The target is a bacteriocin immunity protein from Lactobacillus.

Target sequence: MKLVHGFLVVLKSGVNGGKNMKNPMEGVGTHPDISPKDNEFMIKVRELVDSDPDLLGNSDIMKLVKVALFRAGKNEPVHEIANELDDGLSGYLAKNDFKAPAGVKKLQAELQKYIEV

Starting minibinder sequence: PEELFRLAEELYREAEALAARRTEKNVEHIQNLMLRFIDTASILNDFFPLSEEDYERLLDLSRRMLKLARKQGFDKIAKAVERLIAEVEAKRNS

Here is the predicted structure of the unmutated complex.
């Protein structure tokens, strides 16, 4: 739950932060404004999760994934997102290793490509 | 949560506007807006207490997005929006 707690803090900051009065949302929603690495991360994580029913059906894991995808859509640094998602998945494994879906470790393996800076 | 609803609405409106002027060059842009809509709506549903009015607002936006994704032939995105709608309805009824 560490990622979820930190996510709530980030939500308050990100939701509340615009000083530009024209349209604070204008730059957030467009493809040219999302970095290629954040875009690649979102695509790869989404593909892995969508292909694995044991991940899609696990609400604890999916909450972690949803936070990571939302942060990537806001152009947050991918290595930070990947590292925090990996930490959250490790915490899930520590509590549920005997019953954890095999896809958790597959997701962690993919995240290593983004954690290495 | 009102800023997140406004973001979701803007993501839908921009996706709709680009879809009306769809080109080979903007397809990826439309898809990214739709995916960001799904992520934003998921956060609203999973992390905030929603009133009945909020549920109706979120479901209305999500059904509009589903119709748009289907019209564009984005089958994987349409399935993801279907899952989002099911999750919102499940939480509303819990």
């Amino acid at each position: 739950m560490k990622l979820v707690h930190g996510f709530l803090v980030v939500l308050k900051s990100g939701v509340n932060g615009g000083k530009n009065m024209k349209n604070p949302m204008e730059g957030v929603g467009t493809h040219p404004d999302i970095s290629p690495k954040d875009n690649e991360f979102m695509i790869k994580v989404r593909e892995l999760v969508d292909s694995d029913p044991d991940l899609l059906g696990n609400s604890d894991i999916m909450k972690l994934v949803k936070v990571a995808l939302f942060r990537a859509g806001k152009n947050e640094p991918v290595h930070e997102i990947a590292n925090e998602l990996d930490d959250g998945l490790s915490g899930y494994l520590a509590k549920n290793d005997f019953k954890a879906p095999a896809g958790v470790k597959k997701l962690q393996a993919e995240l290593q490509k983004y954690i290495e800076v | 949560p009102e800023e997140l609803f406004r973001l979701a609405e803007e993501l839908y409106r921009e996706a709709e506007a680009l879809a009306a002027r769809r080109t080979e060059k903007n397809v990826e842009h439309i898809q990214n807006l739709m995916l960001r809509f799904i992520d934003t709506a998921s956060i609203l549903n999973d992390f905030f207490p929603l009133s009945e009015e909020d549920y109706e607002r979120l479901l209305d936006l999500s059904r509009r997005m589903l119709k748009l994704a289907r019209k564009q032939g984005f089958d994987k995105i349409a399935k993801a929006v279907e899952r989002l709608i099911a999750e919102v309805e499940a939480k509303r009824n819990s």

The structures here are predicted, and every binding outcome is computed from them rather than measured.

We begin with H29->G, in the binder's second helix, where the histidine lies against target H31 and hydrogen-bonds to its backbone. This candidate ranks about level with the start, which remains the running best. Glycine makes no lasting contact and the binder shifts, so the histidine seems to add little here.

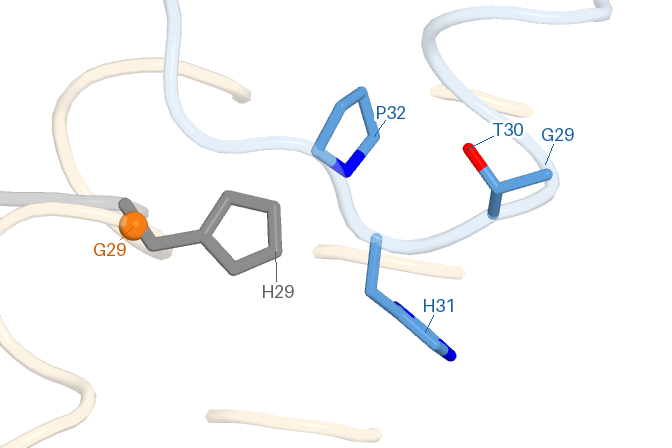
H29->G near target G29, T30, H31 and P32, with the old side chain in gray, the new residue in orange and the target in blue. Each close-up shows one of several predicted models, with close polar atoms joined by dashes; the description keeps to bonds found in a majority of the models.

Further along that helix comes S42->N, at a serine resting against target K66. The candidate ranks far better and becomes the running best. Asparagine still touches K66, while binder T40 gains contact with target F70 and binder F47 with target L8. The benefit may be indirect, through the way the helix sits on these hydrophobic residues.

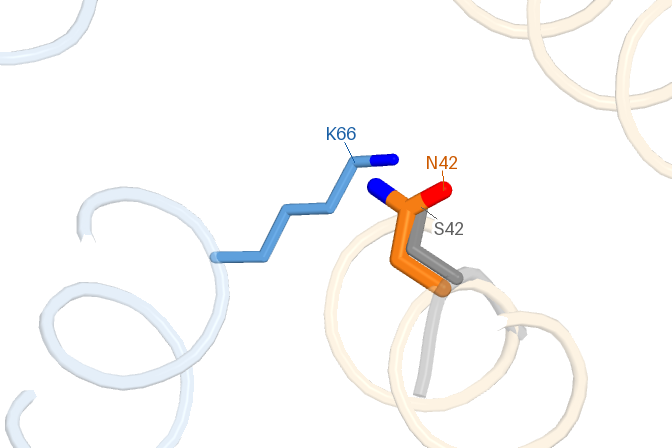
S42->N beside target K66.

Now take H29->D + R36->F + A78->E. Binder H29 grazes target T30, H31 and P32; R36 lies against target I34 and G73, hydrogen-bonding to the G73 backbone; A78, in helix 4, has no regular partner. Together they are predicted to weaken binding greatly. The binder docks differently, with F36 against target K66, V67 and F70, and neither acid engaged. Perhaps the new ring favors that more hydrophobic patch.

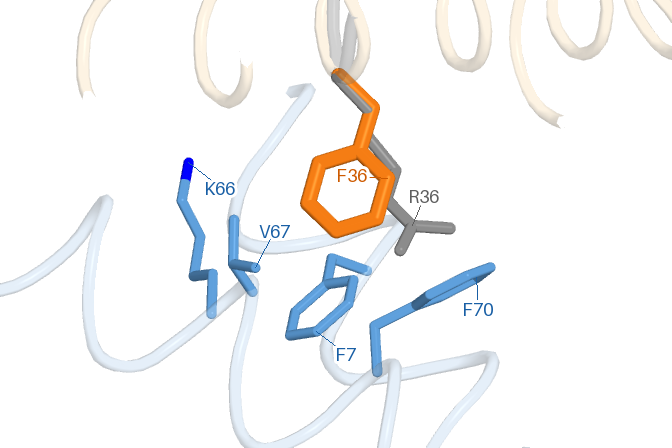
R36->F near target F7, K66, V67 and F70, with the old binder laid onto the new pose.

D39->E lengthens a helix 2 acid that forms a salt bridge with target R46 and touches L69. It scores far below the running best, and no reliable placement emerges for the binder. Since the charge is unchanged, the likely trouble is fitting an extra methylene into this site.

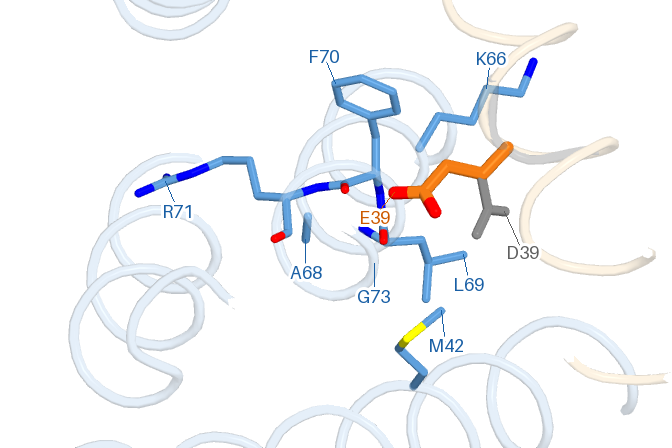
D39->E laid onto the earlier pose, near target M42, K66, L69 and F70.

With D46->L, we change the helix 2 aspartate that lies along target K66 and pairs with its charge. This is a much poorer predicted binder, whose position on the target is uncertain. Leucine cannot form a salt bridge, which suggests that the lysine needs more than a nonpolar neighbor.

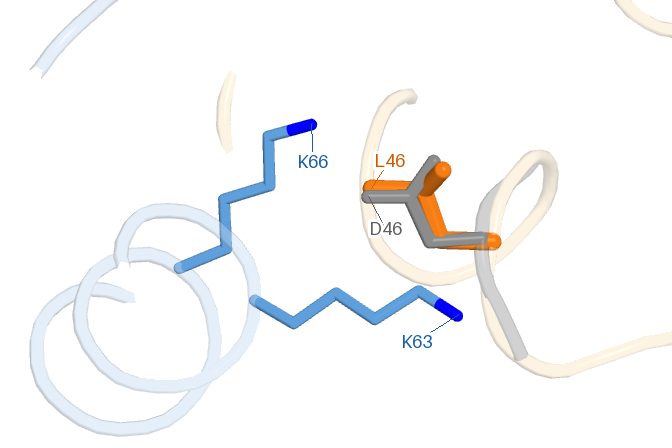
D46->L laid onto the earlier pose, beside target K63 and K66.

What about R36->F alone? The binder's arginine touches target I34 and G73 and hydrogen-bonds to the latter's backbone. The substitution is predicted to destabilize the complex severely, leaving no dependable model of the contacts. Phenylalanine keeps bulk but has no side-chain donor, so the arginine's polar tip probably matters.

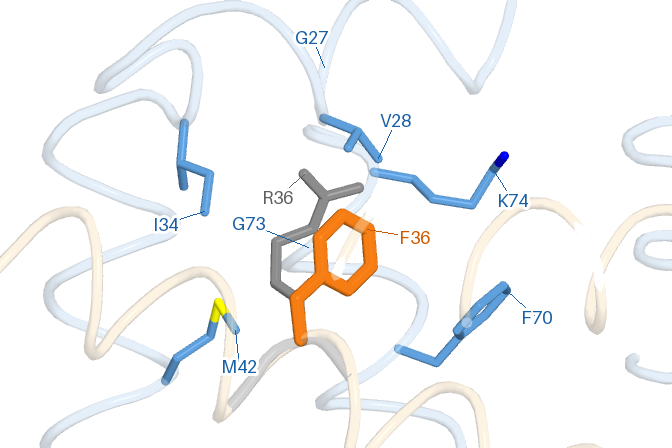
R36->F laid onto the earlier pose, near target I34, F70, G73 and K74.

H29->D + L35->Y + R36->F puts three substitutions in helix 2. Beforehand, H29 skims the target loop around H31, L35 leans on target R46, and R36 meets target I34 and G73. The candidate ranks far worse, with no clear binding arrangement. R36->F was enough for such a drop by itself, so we learn little about its companions.

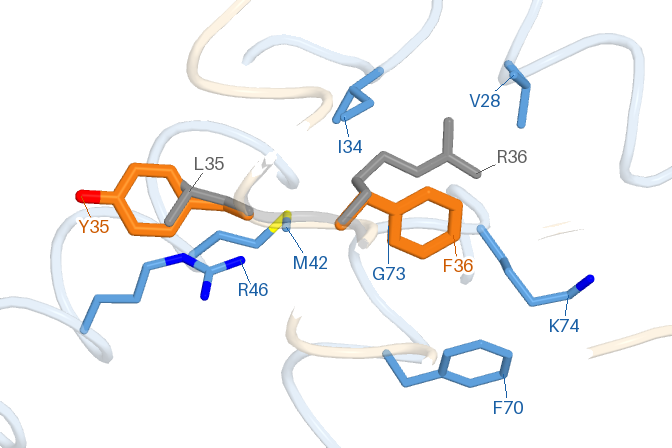
L35->Y + R36->F laid onto the earlier pose, near target I34, M42, R46 and G73.

We move to helix 1 for L7->E, where the leucine touches target V28. This is predicted to strengthen binding, and it joins N42 in the running best. The glutamate forms a salt bridge with target K74. With a lysine in reach, a complementary charge is apparently worth more than the hydrophobic contact it replaces.

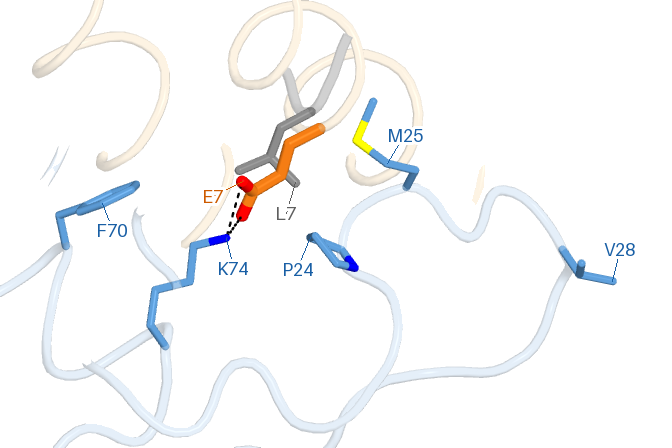
L7->E among target P24, M25, V28, F70 and K74.

Next is L4->W + E7->Y + I43->L. In helix 1, L4 contacts target F70 and E7 pairs with target K74; in helix 2, I43 nestles among target F7, V67 and F70. The result scores far below the running best and cannot be placed with confidence. Crowding by tryptophan, the missing charge or leucine's different branching could each be responsible.

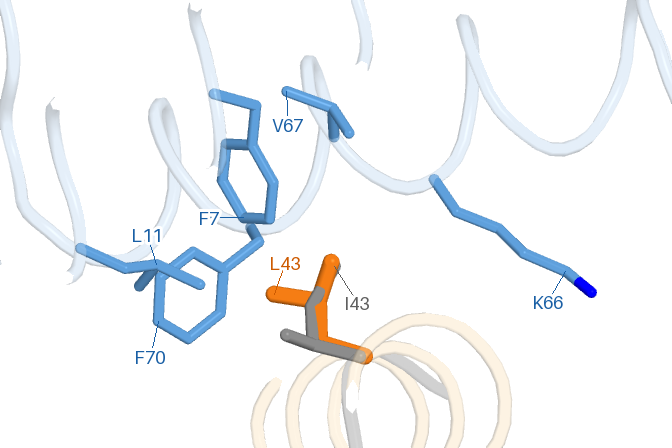
I43->L laid onto the earlier pose, among target F7, L11, K66, V67 and F70.

L4->M + D46->Q + E87->Y changes the binder leucine on target F70 and two acids, in helices 2 and 4, that both form salt bridges with target K66. Predicted binding weakens sharply, and the docking becomes uncertain. Neutralizing both partners of K66 is a plausible cause, in line with D46->L, though these substitutions are not separated.

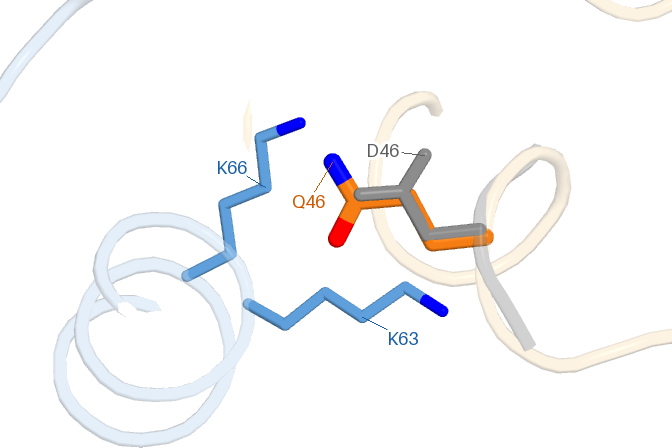
D46->Q laid onto the earlier pose, beside target K63 and K66.

In the loop after helix 2, F48->M replaces a ring that touches target L11. The ranking hardly moves, and the running best keeps F48. Methionine reaches the same leucine, suggesting that a hydrophobic side chain can serve here without being aromatic.

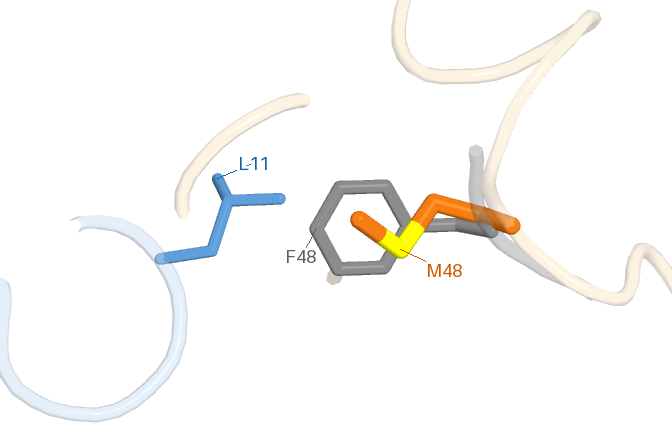
F48->M beside target L11.

Back in helix 1, E14->I alters a glutamate lying against target H31. This candidate ranks worse. Isoleucine finds no consistent partner, and the binder shifts. A branched, nonpolar side chain may suit the histidine's loop less well than a flexible, polar one.

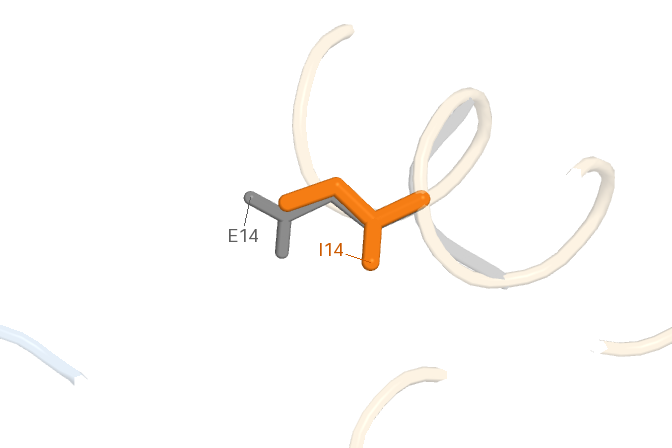
E14->I with the old binder laid onto the new pose and no target residue near enough to draw.

Consider E10->R + H29->L + D39->E. Binder E10, in helix 1, has no persistent contact, H29 touches target H31, and D39 pairs with target R46 while touching L69. The combination is a far poorer predicted binder, with no trustworthy geometry. D39->E alone did similar damage and could account for this; the other substitutions do not rescue it.

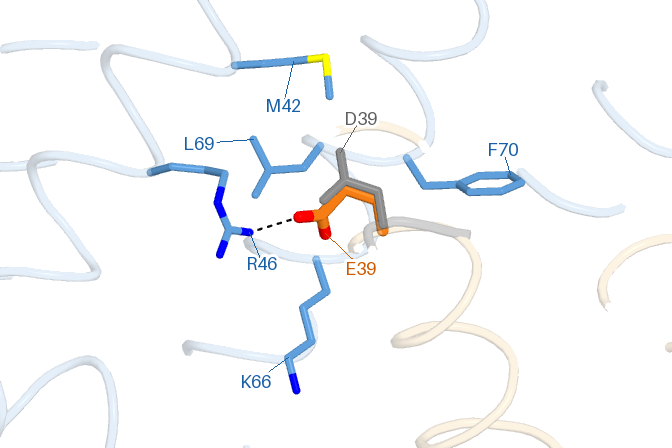
D39->E with target M42, R46, K66, L69 and F70.

H29->K + L35->Y + N42->S changes helix 2 residues that rest on target H31, R46 and K66, respectively. The candidate scores above the running best, and all three substitutions are carried forward. K29 hydrogen-bonds to the backbone of target H31 and forms a salt bridge with D33, while Y35 and S42 keep their predecessors' partners. Binder E14 also gains contact with target T30, and binder D46 with target K63. The new charge pair is an attractive explanation, but we cannot credit any one substitution. Notice that serine is back at position 42: despite its earlier advantage, asparagine is not required in this setting.

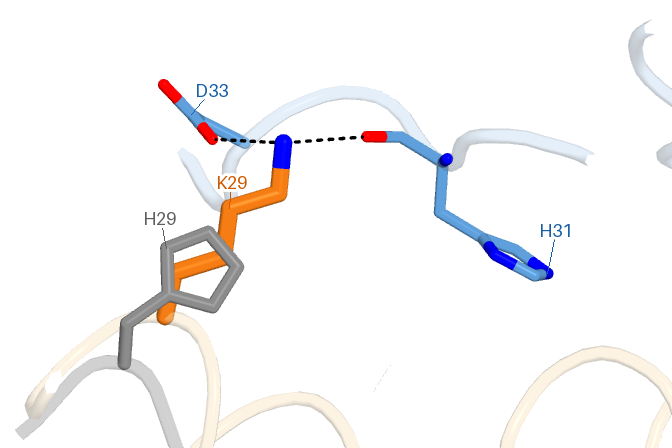
H29->K beside target H31 and D33.

In R6->E + R13->E + K29->H, the two helix 1 arginines have no settled partners, while K29 engages target D33 and the H31 backbone. This set is predicted to destabilize the complex. E6 pairs with target K19, E13 stays free, and H29 keeps the backbone bond without the salt bridge. The binder shifts, gaining contacts with target V15 and G73, but its E7 and E14 lose hydrogen bonds to target H31 and its L11 loses contact there. A looser hold on that loop may outweigh the gains.

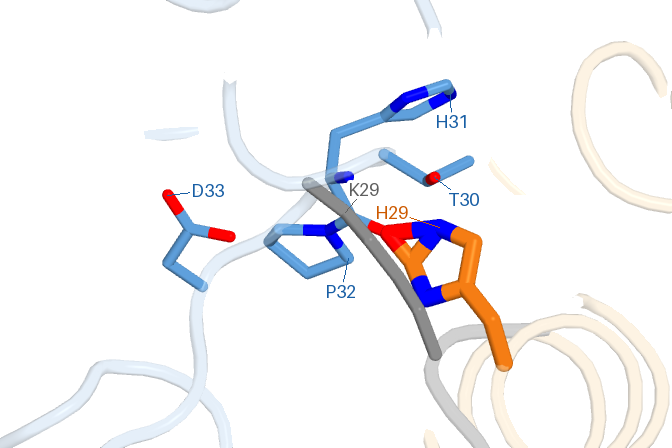
K29->H alongside target T30, H31, P32 and D33.

Now we have E7->L + R36->F + S42->D. Binder E7 bonds to target H31 and K74, R36 hydrogen-bonds to the backbones of target P32 and G73 while touching I34, and S42 meets target K66. The candidate ranks far worse. L7 now touches target F70, F36 lies against target F70, G73 and K74, and D42 forms a salt bridge with K66. However, binder E14 and L33 lose interactions with target H31, as does binder D46 with target K63. The new contacts seem a poor exchange for the polar network.

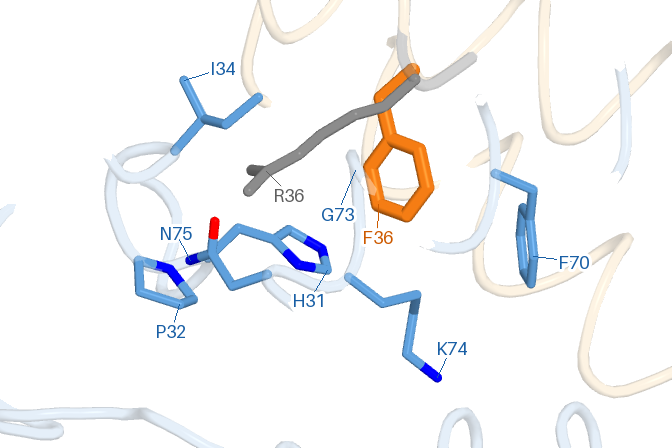
R36->F among target H31, P32, I34, F70, G73 and K74.

F47->Y adds a hydroxyl to the helix 2 ring that sits against target F7, K63 and V67. It makes a poorer predicted binder. Tyrosine keeps K63 and V67, exchanges target F7 for V4, and hydrogen-bonds to the K63 backbone. That bond may not repay the cost of putting a polar group in a largely hydrophobic site.

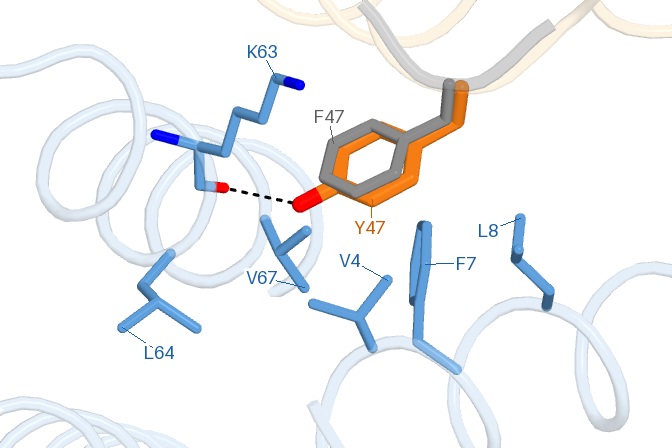
F47->Y among target V4, F7, L8, K63, L64 and V67.

E14->Q + F47->V + E87->R spans three binder helices. E14 touches target T30 and hydrogen-bonds to H31, F47 contacts target F7, K63 and V67, and E87 pairs with target K66. Binding is predicted to weaken greatly, and the binder's placement is unresolved. Valine may underfill the ring's site and arginine may repel K66, though a contribution from glutamine cannot be excluded.

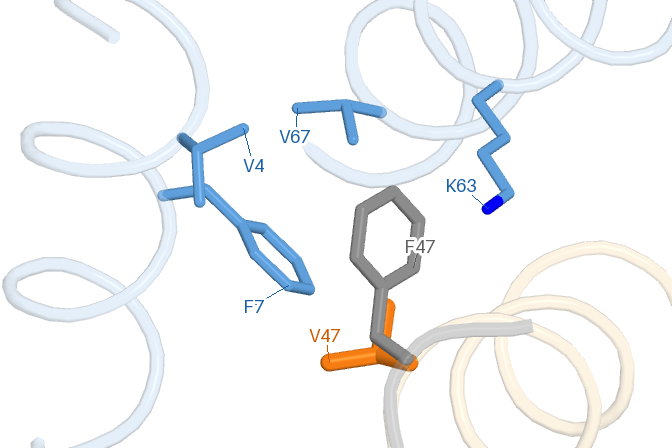
F47->V laid onto the earlier pose, near target V4, F7, K63 and V67.

Take E7->V + E28->A + R83->K. Binder E7 engages target H31 and K74; E28, in helix 2, hydrogen-bonds to target N39; R83, in helix 4, pairs with target D50 and touches L56. This scores far below the running best. V7 only brushes H31, A28 has no partner, and K83 just grazes L56. Binder N32 picks up N39, but other interactions with target H31 and K63 disappear. Losing both salt bridges probably contributes, and lysine here does not reproduce arginine's contacts despite sharing its charge.

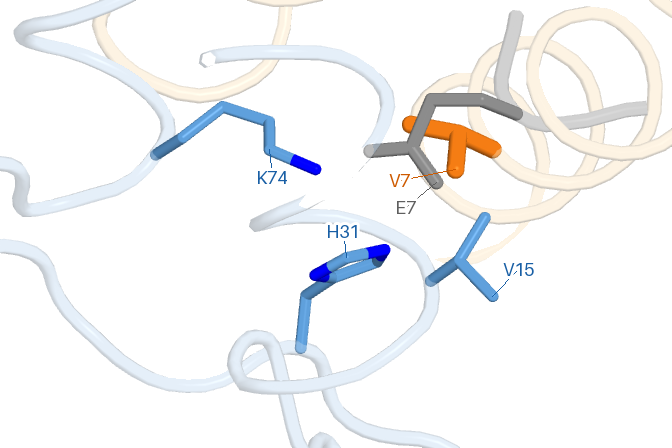
E7->V near target V15, H31 and K74.

The best design overall is therefore the candidate made by H29->K + L35->Y + N42->S. It differs from the start by L7->E + H29->K + L35->Y, ranks far better than the start, and has a confidently predicted interface.

Its sequence is: PEELFREAEELYREAEALAARRTEKNVEKIQNLMYRFIDTASILNDFFPLSEEDYERLLDLSRRMLKLARKQGFDKIAKAVERLIAEVEAKRNS

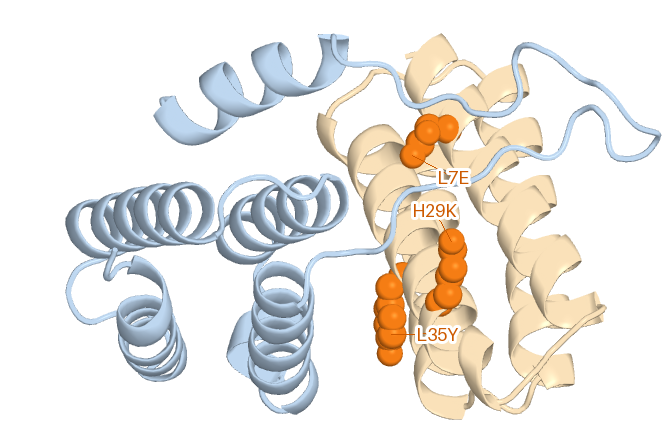
The whole final complex, with the target in pale blue, the binder in pale orange and side chains that differ from the start as orange spheres.

So what does this target want from a binder? The predictions favor a hydrophobic center surrounded by well-matched polar groups. Binder L4, I43, F47 and F48 cover the patch formed by target F7, L11, V67 and F70. Phenylalanine is preferred to tyrosine at 47, while 48 also accepts methionine.

Along binder helix 2, single substitutions give the clearest support to a short acid at 39 for target R46, an acid at 46 for target K66, and arginine at 36 to hydrogen-bond to the target's backbone. In helix 1, the predictions favor glutamates at 7 and 14, facing target K74 and H31. Binder K29, R83 and E87 complement target D33, D50 and K66, though their support, like that for Y35, comes from combined substitutions. Position 42 accommodates serine or asparagine, with asparagine far ahead in the one direct comparison.

The predictions argue against lengthening binder D39, replacing its polar anchors with hydrophobic side chains, or stripping away the acids around target K66. A new hydrogen bond or salt bridge has to be weighed against the contacts lost around it.